# Reshaping a minibinder against a Cry22Aa Ig-like domain protein

The target was a pesticidal crystal protein Cry22Aa Ig-like domain-containing protein from unclassified Bacteroidota.

Target sequence: MKHCFNSFLGCLIVCLMISCNKTEDPSDTIQPFITMKGDNPVWIRVGEAYTEPGAHAWDVNELGDTISISNMLTIDNNVNTDIIGGYRVIYNVKDASGNEAKPVVRNVYVNIF

Starting binder sequence: PNYKEDLEEINERLLDIIENPSPRYREDLIELYDDVEALLDEVRNDPDFDDDDPKFTKEFVIAFLERKLKYIEELLAAA

In silico complex, binder last:
């Protein structure tokens, strides 16, 4: 952009532009996020099998690219299809920078109908 | 209060109606529907709901009862 180059004479204040870039680093401010596979809620008949569909975990790197961090995903699954009740499968992820995703929950309801 | 025994009773009554049909089939379904509907209203308005069992949260009990009402309605419509 030609007008950006003309204002670049003010870029002897490059420190301010570097500070702006620093404030725009998406990896410093963006939480990772989780997208569940399959349905929510899930109704399972007592005695039937529950197959956990899983989830994907995503982060945004320093370049602004969305990347998979699903290898860092944890799934807390205590579903017991022999016992009537509501179960919560809980998904968590923490990226390499220490940012935690908002936990995601799948409700798995076990009943005879 | 907790509602675990109430939910067990509802399941037993519905299962008995379905598996042991009688000339009272529709009447028994309607009576059960009315009882489930009354219980659902009680649960929704219960300020002292007992959340001690994490498998029987208020959310789950409401979902259980709502699903039963819908299922009974479908049985009655099919009859």
């Amino acid at each position: 952009m030609k007008h950006c180059f003309n204002s670049f004479l003010g870029c002897l204040i490059v420190c301010l532009m570097i500070s702006c870039n620093k404030t725009e680093d998406p990896s410093d401010t963006i939480q990772p996020f989780i997208t569940m596979k399959g349905d929510n809620p899930v109704w399972i008949r007592v005695g039937e099998a529950y197959t956990e569909p899983g989830a994907h975990a995503w982060d945004v790197n320093e370049l602004g690219d969305t990347i998979s961090i699903s290898n860092m995903l944890t799934i807390d699954n205590n579903v017991n299809t022999d016992i009537i009740g509501g179960y919560r499968v809980i998904y968590n992820v923490k990226d390499a920078s220490g940012n935690e995703a908002k936990p995601v929950v799948r409700n798995v309801y076990v009943n005879i109908f | 209060p907790n509602y675990k025994e109430d939910l067990e009773e509802i399941n037993e009554r519905l299962l008995d109606i379905i598996e042991n049909p009688s000339p009272r089939y529709r009447e028994d379904l309607i009576e059960l529907y009315d009882d489930v509907e009354a219980l659902l209203d009680e649960v929704r308005n219960d300020p002292d709901f007992d959340d001690d069992d994490p498998k029987f949260t208020k959310e789950f009990v409401i979902a259980f009862l709502e699903r039963k009402l819908k299922y009974i309605e479908e049985l009655l419509a099919a009859a």

The structures were computed, and every effect on binding described here came from scoring a modelled interface, not from an experiment.

## The first and third helices

We begin with Glu8Leu, in the binder's first helix, where the glutamate had no lasting contact with the target. The variant came out behind in the prediction, and the starting design remained the current lead. No reliable bound arrangement emerged, so the contacts offer no explanation.

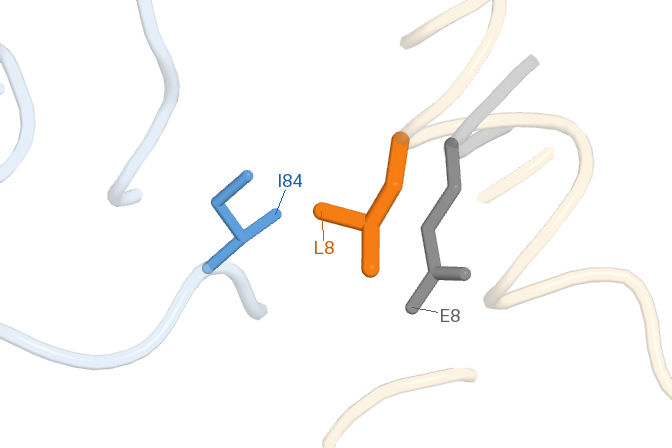
Glu8Leu is shown near target Ile84, with the old side chain gray, the new one orange and the target's residues blue. Here and below, any dashes link polar atoms that lie close in one sampled model; the text counts only contacts that most of the models share.

Step two was Lys68Arg, in the third helix. The lysine only grazed the target's Asn111 and Phe113. The result was a large predicted loss, and the substitution was dropped. The complex could not be modelled with confidence. Arginine keeps the positive charge and adds a broad guanidinium group, which may have been hard to accommodate at this edge of the interface.

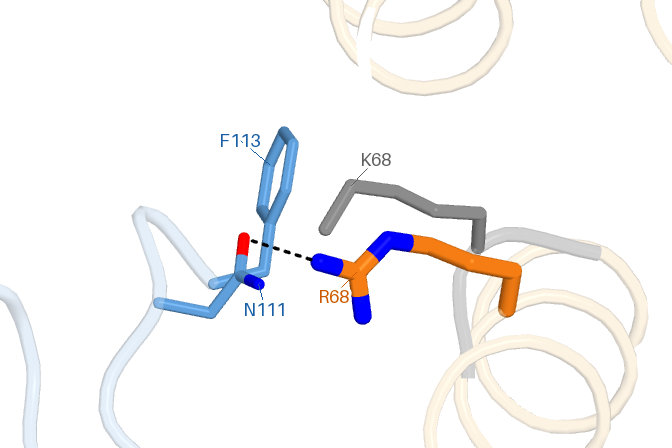
Lys68Arg is shown with target Asn111 and Phe113.

Next came Asn11Ser. The binder's asparagine formed a hydrogen bond to target Asn111 and rested against Ile112. Serine was predicted to be damaging, so the current lead stood. The binder's placement became uncertain. Serine can form hydrogen bonds too, but it is shorter and perhaps could not reach the same partner.

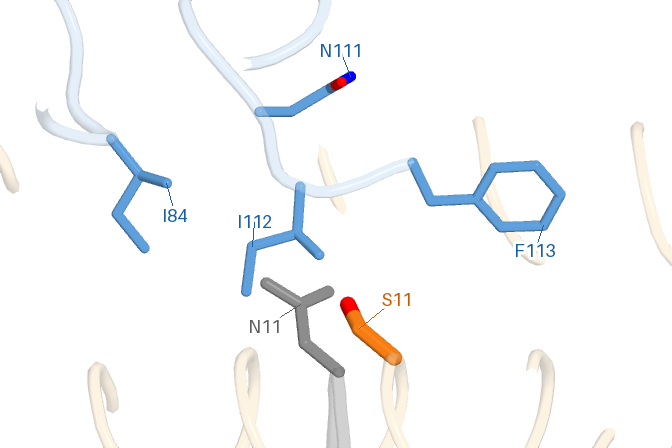
Asn11Ser is shown with target Ile84, Asn111, Ile112 and Phe113.

Step four, Lys68Asp, returned to the lysine that brushed the target's Asn111 and Phe113. This one came out ahead in the prediction and became the current lead. The aspartate made no steady contact of its own, although binder Asn11 now also touched target Phe113. Taken with the arginine result, this suggests that a short, acidic side chain suited the position better than a long, basic one. We cannot tell whether size or charge mattered more.

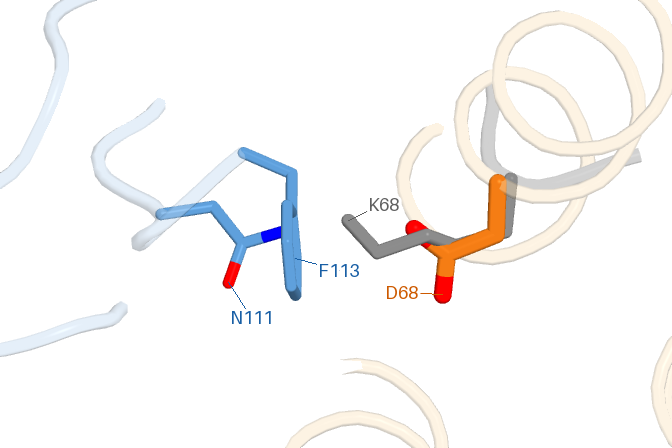
Lys68Asp is shown with target Asn111 and Phe113.

Step five combined Asn11Gln/Glu59Gly/Phe60Tyr. In the current lead, Asn11 was hydrogen-bonded to target Asn111 and touched Ile112 and Phe113, while Glu59 was hydrogen-bonded to target Asn107. The ring of Phe60 lay across the target's Trp43, Gly85, Gly86 and Tyr109. The combination fell far behind in the prediction and was discarded. It gave no dependable complex to inspect. A longer amide, a helix-weakening glycine and an extra ring hydroxyl were all possible culprits, and this step could not separate them.

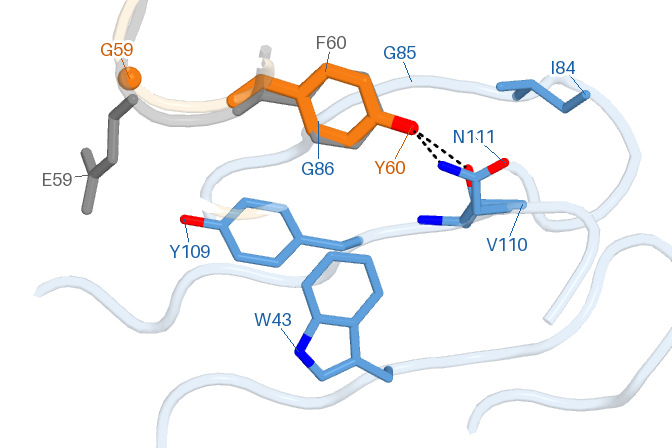
Phe60Tyr and Glu59Gly are shown with target Trp43, Ile84 to Gly86, and Tyr109 to Asn111.

Then came Arg67His. This third-helix arginine leaned on target Trp43 and made a hydrogen bond to the backbone of Phe113. The substitution brought a predicted loss and was not kept. Histidine still touched Trp43, and binder Asp68 picked up a hydrogen bond to target Asn111, but the bond to Phe113 was gone. Arginine's length probably let it do both jobs, lying against the tryptophan while its tip reached the backbone.

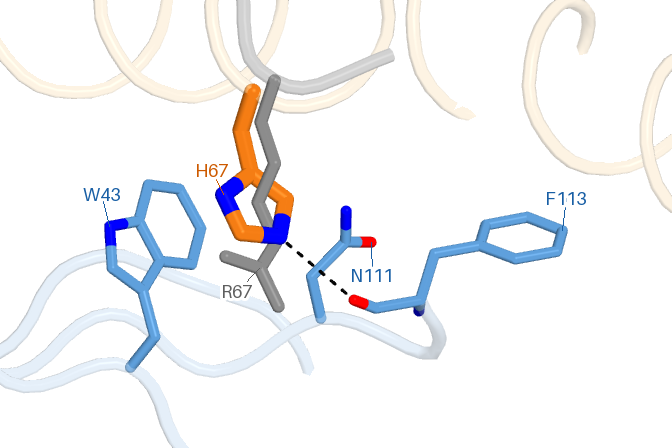
Arg67His is shown with target Trp43, Asn111 and Phe113.

Step seven was Phe60Leu/Phe64Lys/Asp68Tyr, all along one face of the third helix. Phe60 covered the target's Trp43, Gly85, Gly86 and Tyr109, Phe64 touched Asn111, and Asp68 had no regular partner. Together they were predicted to be severely damaging, and the current lead was unchanged. The binder found no convincing placement. A charge at position 64 or renewed bulk at 68 might have been responsible, but the leucine cannot be cleared either.

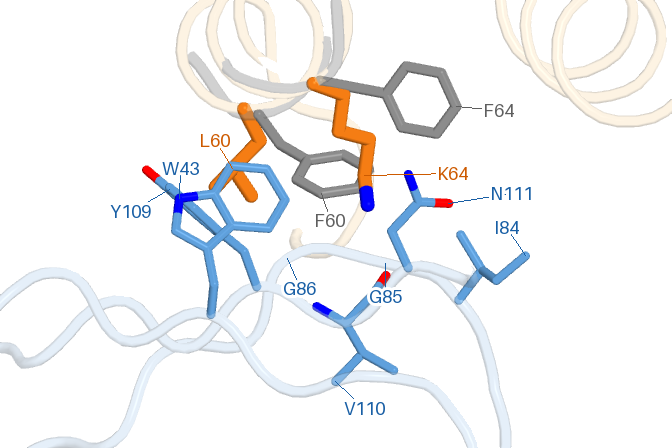
Phe60Leu and Phe64Lys are shown on the earlier design's pose, with target Trp43, Ile84 to Gly86, and Tyr109 to Asn111.

## The binder's loop

Step eight took us to the loop before the third helix, with Lys55His. The lysine lay along the target's Ile83, Gly85 and Tyr87, and its backbone was hydrogen-bonded to the backbone of Gly86. Histidine came out behind in the prediction, so lysine stayed. The backbone bond and the Tyr87 contact survived, and there was a further hydrogen bond to the Gly86 backbone. However, the contacts with Ile83 and Gly85 disappeared, as did the one between binder Asn11 and target Phe113. Lysine's long, flexible carbon chain seems to have covered this surface better than a compact ring could.

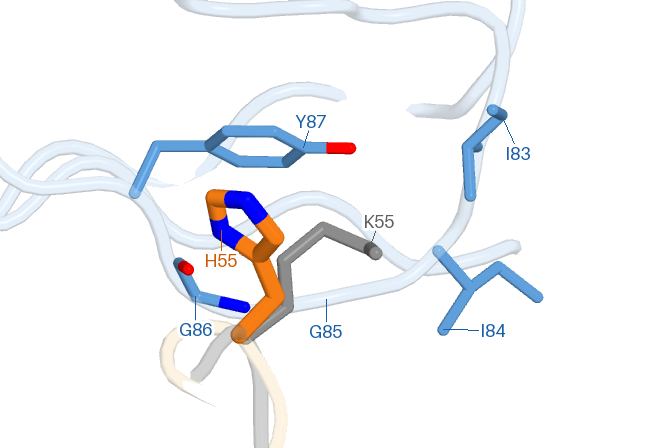
Lys55His is shown with target residues Ile83 to Tyr87.

Next door was Phe56Leu. The binder's phenylalanine sat against target Ile84 and Gly85. A large predicted loss followed, and the substitution was set aside. No trustworthy bound structure was obtained. Leucine is still hydrophobic, so greasiness alone was apparently not enough. Glycine leaves its backbone exposed, and a flat ring may have fitted over it especially well, or may have helped hold the binder's loop in shape.

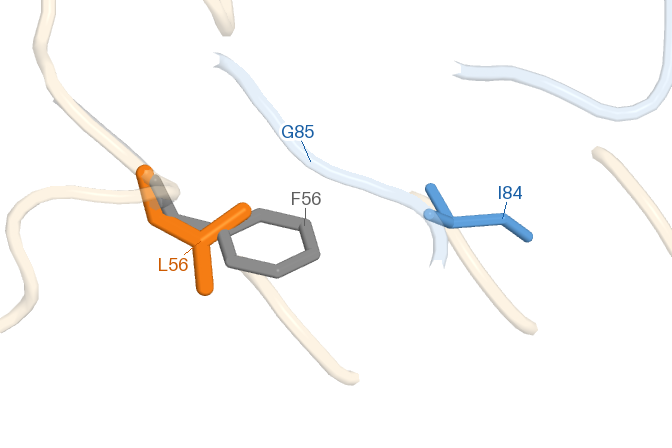
Phe56Leu is shown on the earlier design's pose, with target Ile84 and Gly85.

## Facing the target's glycines

Step ten, Phe60Ala, changed only the ring that spanned the target's Trp43, Gly85, Gly86 and Tyr109. The variant landed far behind the current lead in the prediction and went no further. Its position on the target was unresolved. A lone methyl group probably left too much of this patch uncovered.

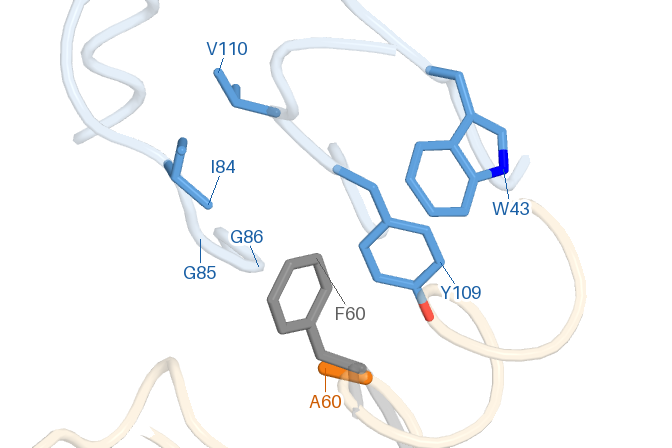
Phe60Ala is shown on the earlier design's pose, with target Trp43, Ile84 to Gly86, Tyr109 and Val110.

Step eleven replaced the same ring, with the same contacts, through Phe60Val. Valine was predicted to be advantageous, and this design became the current lead. The valine itself rested only on target Gly86, and binder Glu59 lost its hydrogen bond to Asn107. But look one helical turn along, where binder Phe64 now reached the target's Trp43, Ile84 and Gly85. A plausible reading is that valine was small enough to let its neighbor settle in, while still filling space that alanine left empty.

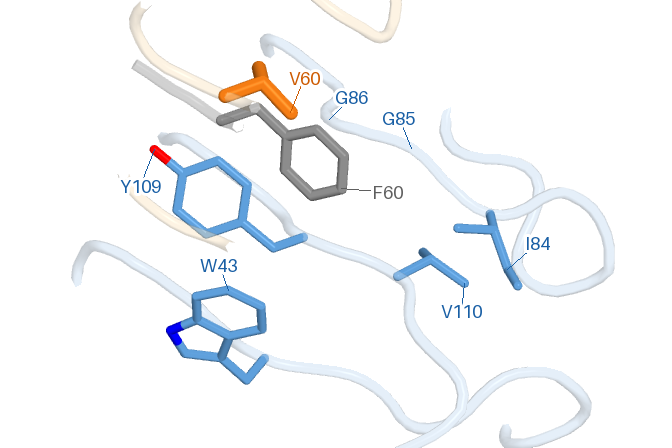
Phe60Val is shown with target Trp43, Ile84 to Gly86, Tyr109 and Val110.

Val60Gly followed, removing the side chain that sat on target Gly86. The predicted loss was large, and valine was retained. Glycine made only a glancing contact with target Tyr109, and the binder shifted. Binder Leu15 came away from Phe113, and Phe64 came away from Ile84. As with alanine, there was probably too little side chain to seat the helix, and glycine may also have made that helix less stable.

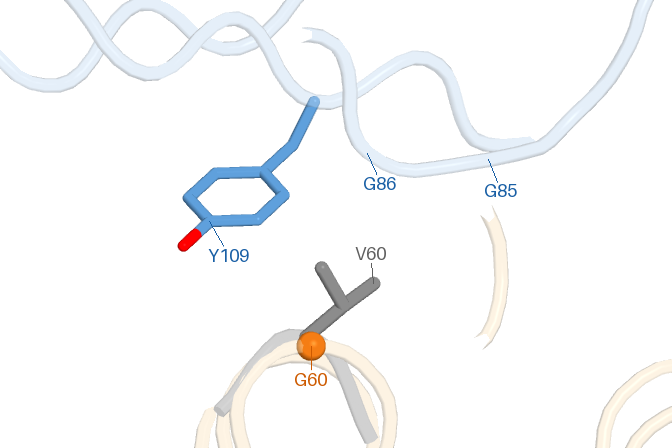
Val60Gly is shown with target Gly85, Gly86 and Tyr109.

## Around the target's Asn111 and Phe113

Step thirteen was Asn11Leu, at the residue that was hydrogen-bonded to target Asn111 and touched Ile112 and Phe113. Leucine came out behind in the prediction and was not adopted. It kept both nonpolar contacts but could not make the hydrogen bond, and binder Leu15 lost touch with Phe113. Leucine is close to asparagine in size, so this result, alongside the serine one, suggests that the position needed both the reach and the polarity of the amide.

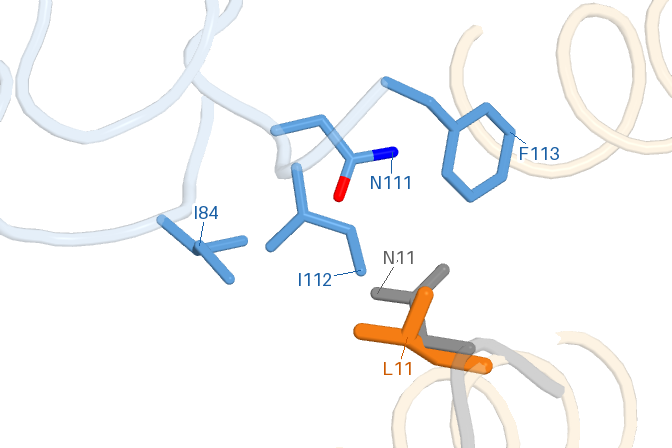
Asn11Leu is shown with target Ile84, Asn111, Ile112 and Phe113.

Step fourteen brought together Asn11Arg/Glu59Leu/Phe64Leu. Asn11 had the contacts we just saw, Glu59 only skimmed the target's Asn107 and Tyr109, and Phe64 touched Trp43, Ile84, Gly85, Tyr109 and Asn111. The set was predicted to be highly damaging, leaving the current lead in place.

Arg11 lay against target Ile84 and Ile112 without the bond to Asn111, and Leu59 had no steady partner. Leu64 touched Gly85 and Asn111, with a backbone hydrogen bond to the latter. Elsewhere on the binder, Leu14 and Asp68 reached Ile112 and Asp68 bonded to Asn111, while Leu15 left Phe113 and Lys55 left Ile83. Losing Asn11 fitted the earlier pattern, but no single substitution could be blamed.

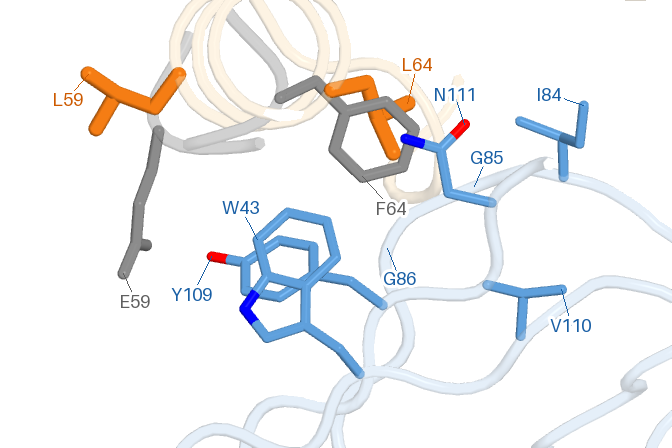
Phe64Leu and Glu59Leu are shown with target Trp43, Ile84 to Gly86, and Tyr109 to Asn111.

Step fifteen was Glu8Leu/Phe64Leu/Leu65Ala. Neither Glu8 nor Leu65 had a consistent contact with the target, while Phe64 again spanned Trp43, Ile84, Gly85, Tyr109 and Asn111. The prediction showed a gain, and all three substitutions passed into the current lead.

Leu64 kept the target's Trp43, Tyr109 and Asn111 but gave up Ile84 and Gly85. Leu8 now met Ile84, and Ala65 stayed clear of the target. Binder Leu14 gained a contact with Ile112, and Asp68 gained a hydrogen bond to Asn111. The two leucines may have divided a surface that the phenylalanine had covered alone, although the credit belongs to the set. Notice that Glu8Leu alone, and Phe64Leu in different company, had both appeared in predicted losses. Their value apparently depended on the residues around them.

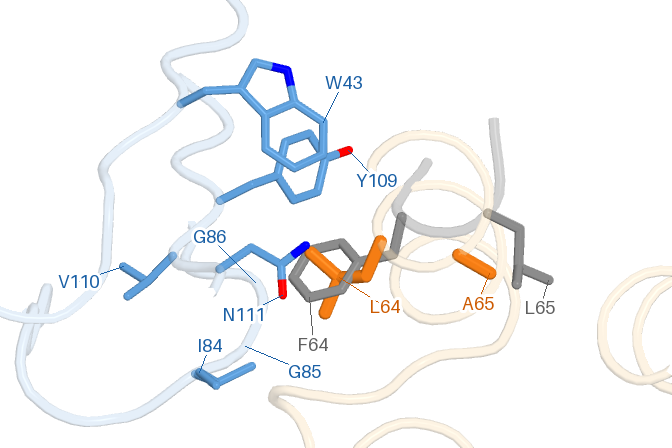
Phe64Leu and Leu65Ala are shown with target Trp43, Ile84 to Gly86, and Tyr109 to Asn111.

Step sixteen was Tyr71Lys, farther along the third helix, where the tyrosine rested on target Phe113. Lysine was predicted to be tolerated, with essentially no change, and the current lead kept its tyrosine. The lysine also touched Phe113, so its carbon chain could probably stand in for the ring.

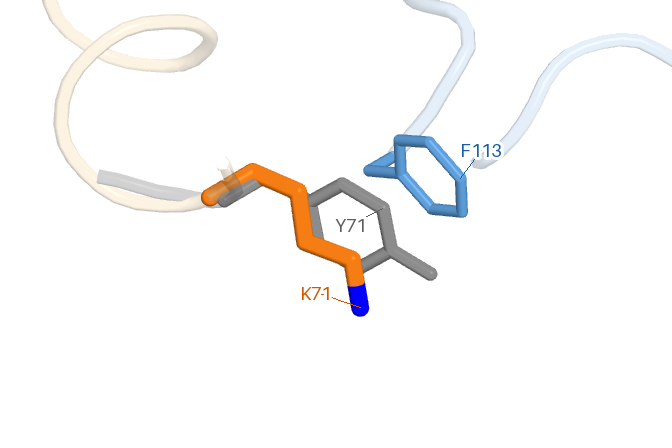
Tyr71Lys is shown with target Phe113.

## What the target wants from a binder

The best design overall came from step fifteen and carried Glu8Leu/Phe60Val/Phe64Leu/Leu65Ala/Lys68Asp. It came out far ahead of the starting design in the prediction, with a confidently modelled interface.

Final binder sequence: PNYKEDLLEINERLLDIIENPSPRYREDLIELYDDVEALLDEVRNDPDFDDDDPKFTKEVVIALAERDLKYIEELLAAA

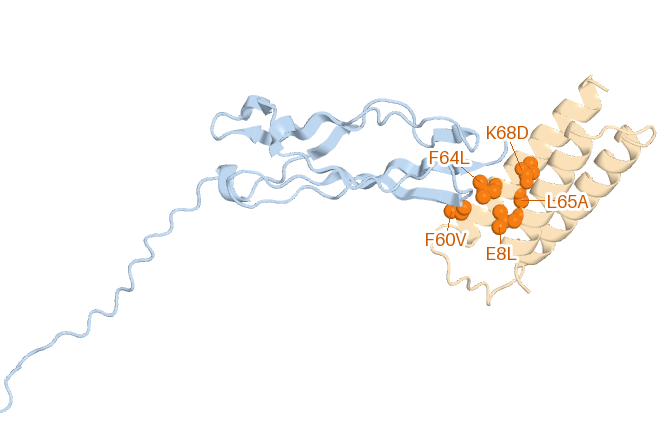
The whole final complex is shown with the target pale blue, the binder pale orange, and the side chains that differ from the start as orange spheres.

So what did the predictions favor? Along the target's Ile83 to Tyr87, they favored the binder's long Lys55, with its backbone bonded to Gly86, and an aromatic Phe56 over Ile84 and Gly85. Against Gly86 and Tyr109, they preferred a compact, branched valine at position 60. Binder Ala63 and Leu64 covered Trp43 and Tyr109, and Leu8 covered Ile84, though these two leucines were favored only as a set with Ala65.

At the target's Asn111, the preferred partners were short and polar, namely the binder's Asn11 and Asp68. Position 67 did better with an arginine long enough to touch Trp43 and bond to the Phe113 backbone. Around Ile112 and Phe113, the binder's Leu14, Leu15 and Ile18 supplied nonpolar cover that was never varied, and position 71 accepted tyrosine or lysine.

The predictions argued against replacing Asn11, putting histidine at 55 or 67, trading the ring at 56 for leucine, shrinking position 60 to alanine or glycine, and placing a long, basic side chain at 68. Overall, they favored nonpolar side chains sized to fit alongside their neighbors, with hydrogen bonds kept to the target's Gly86, Asn111 and Phe113.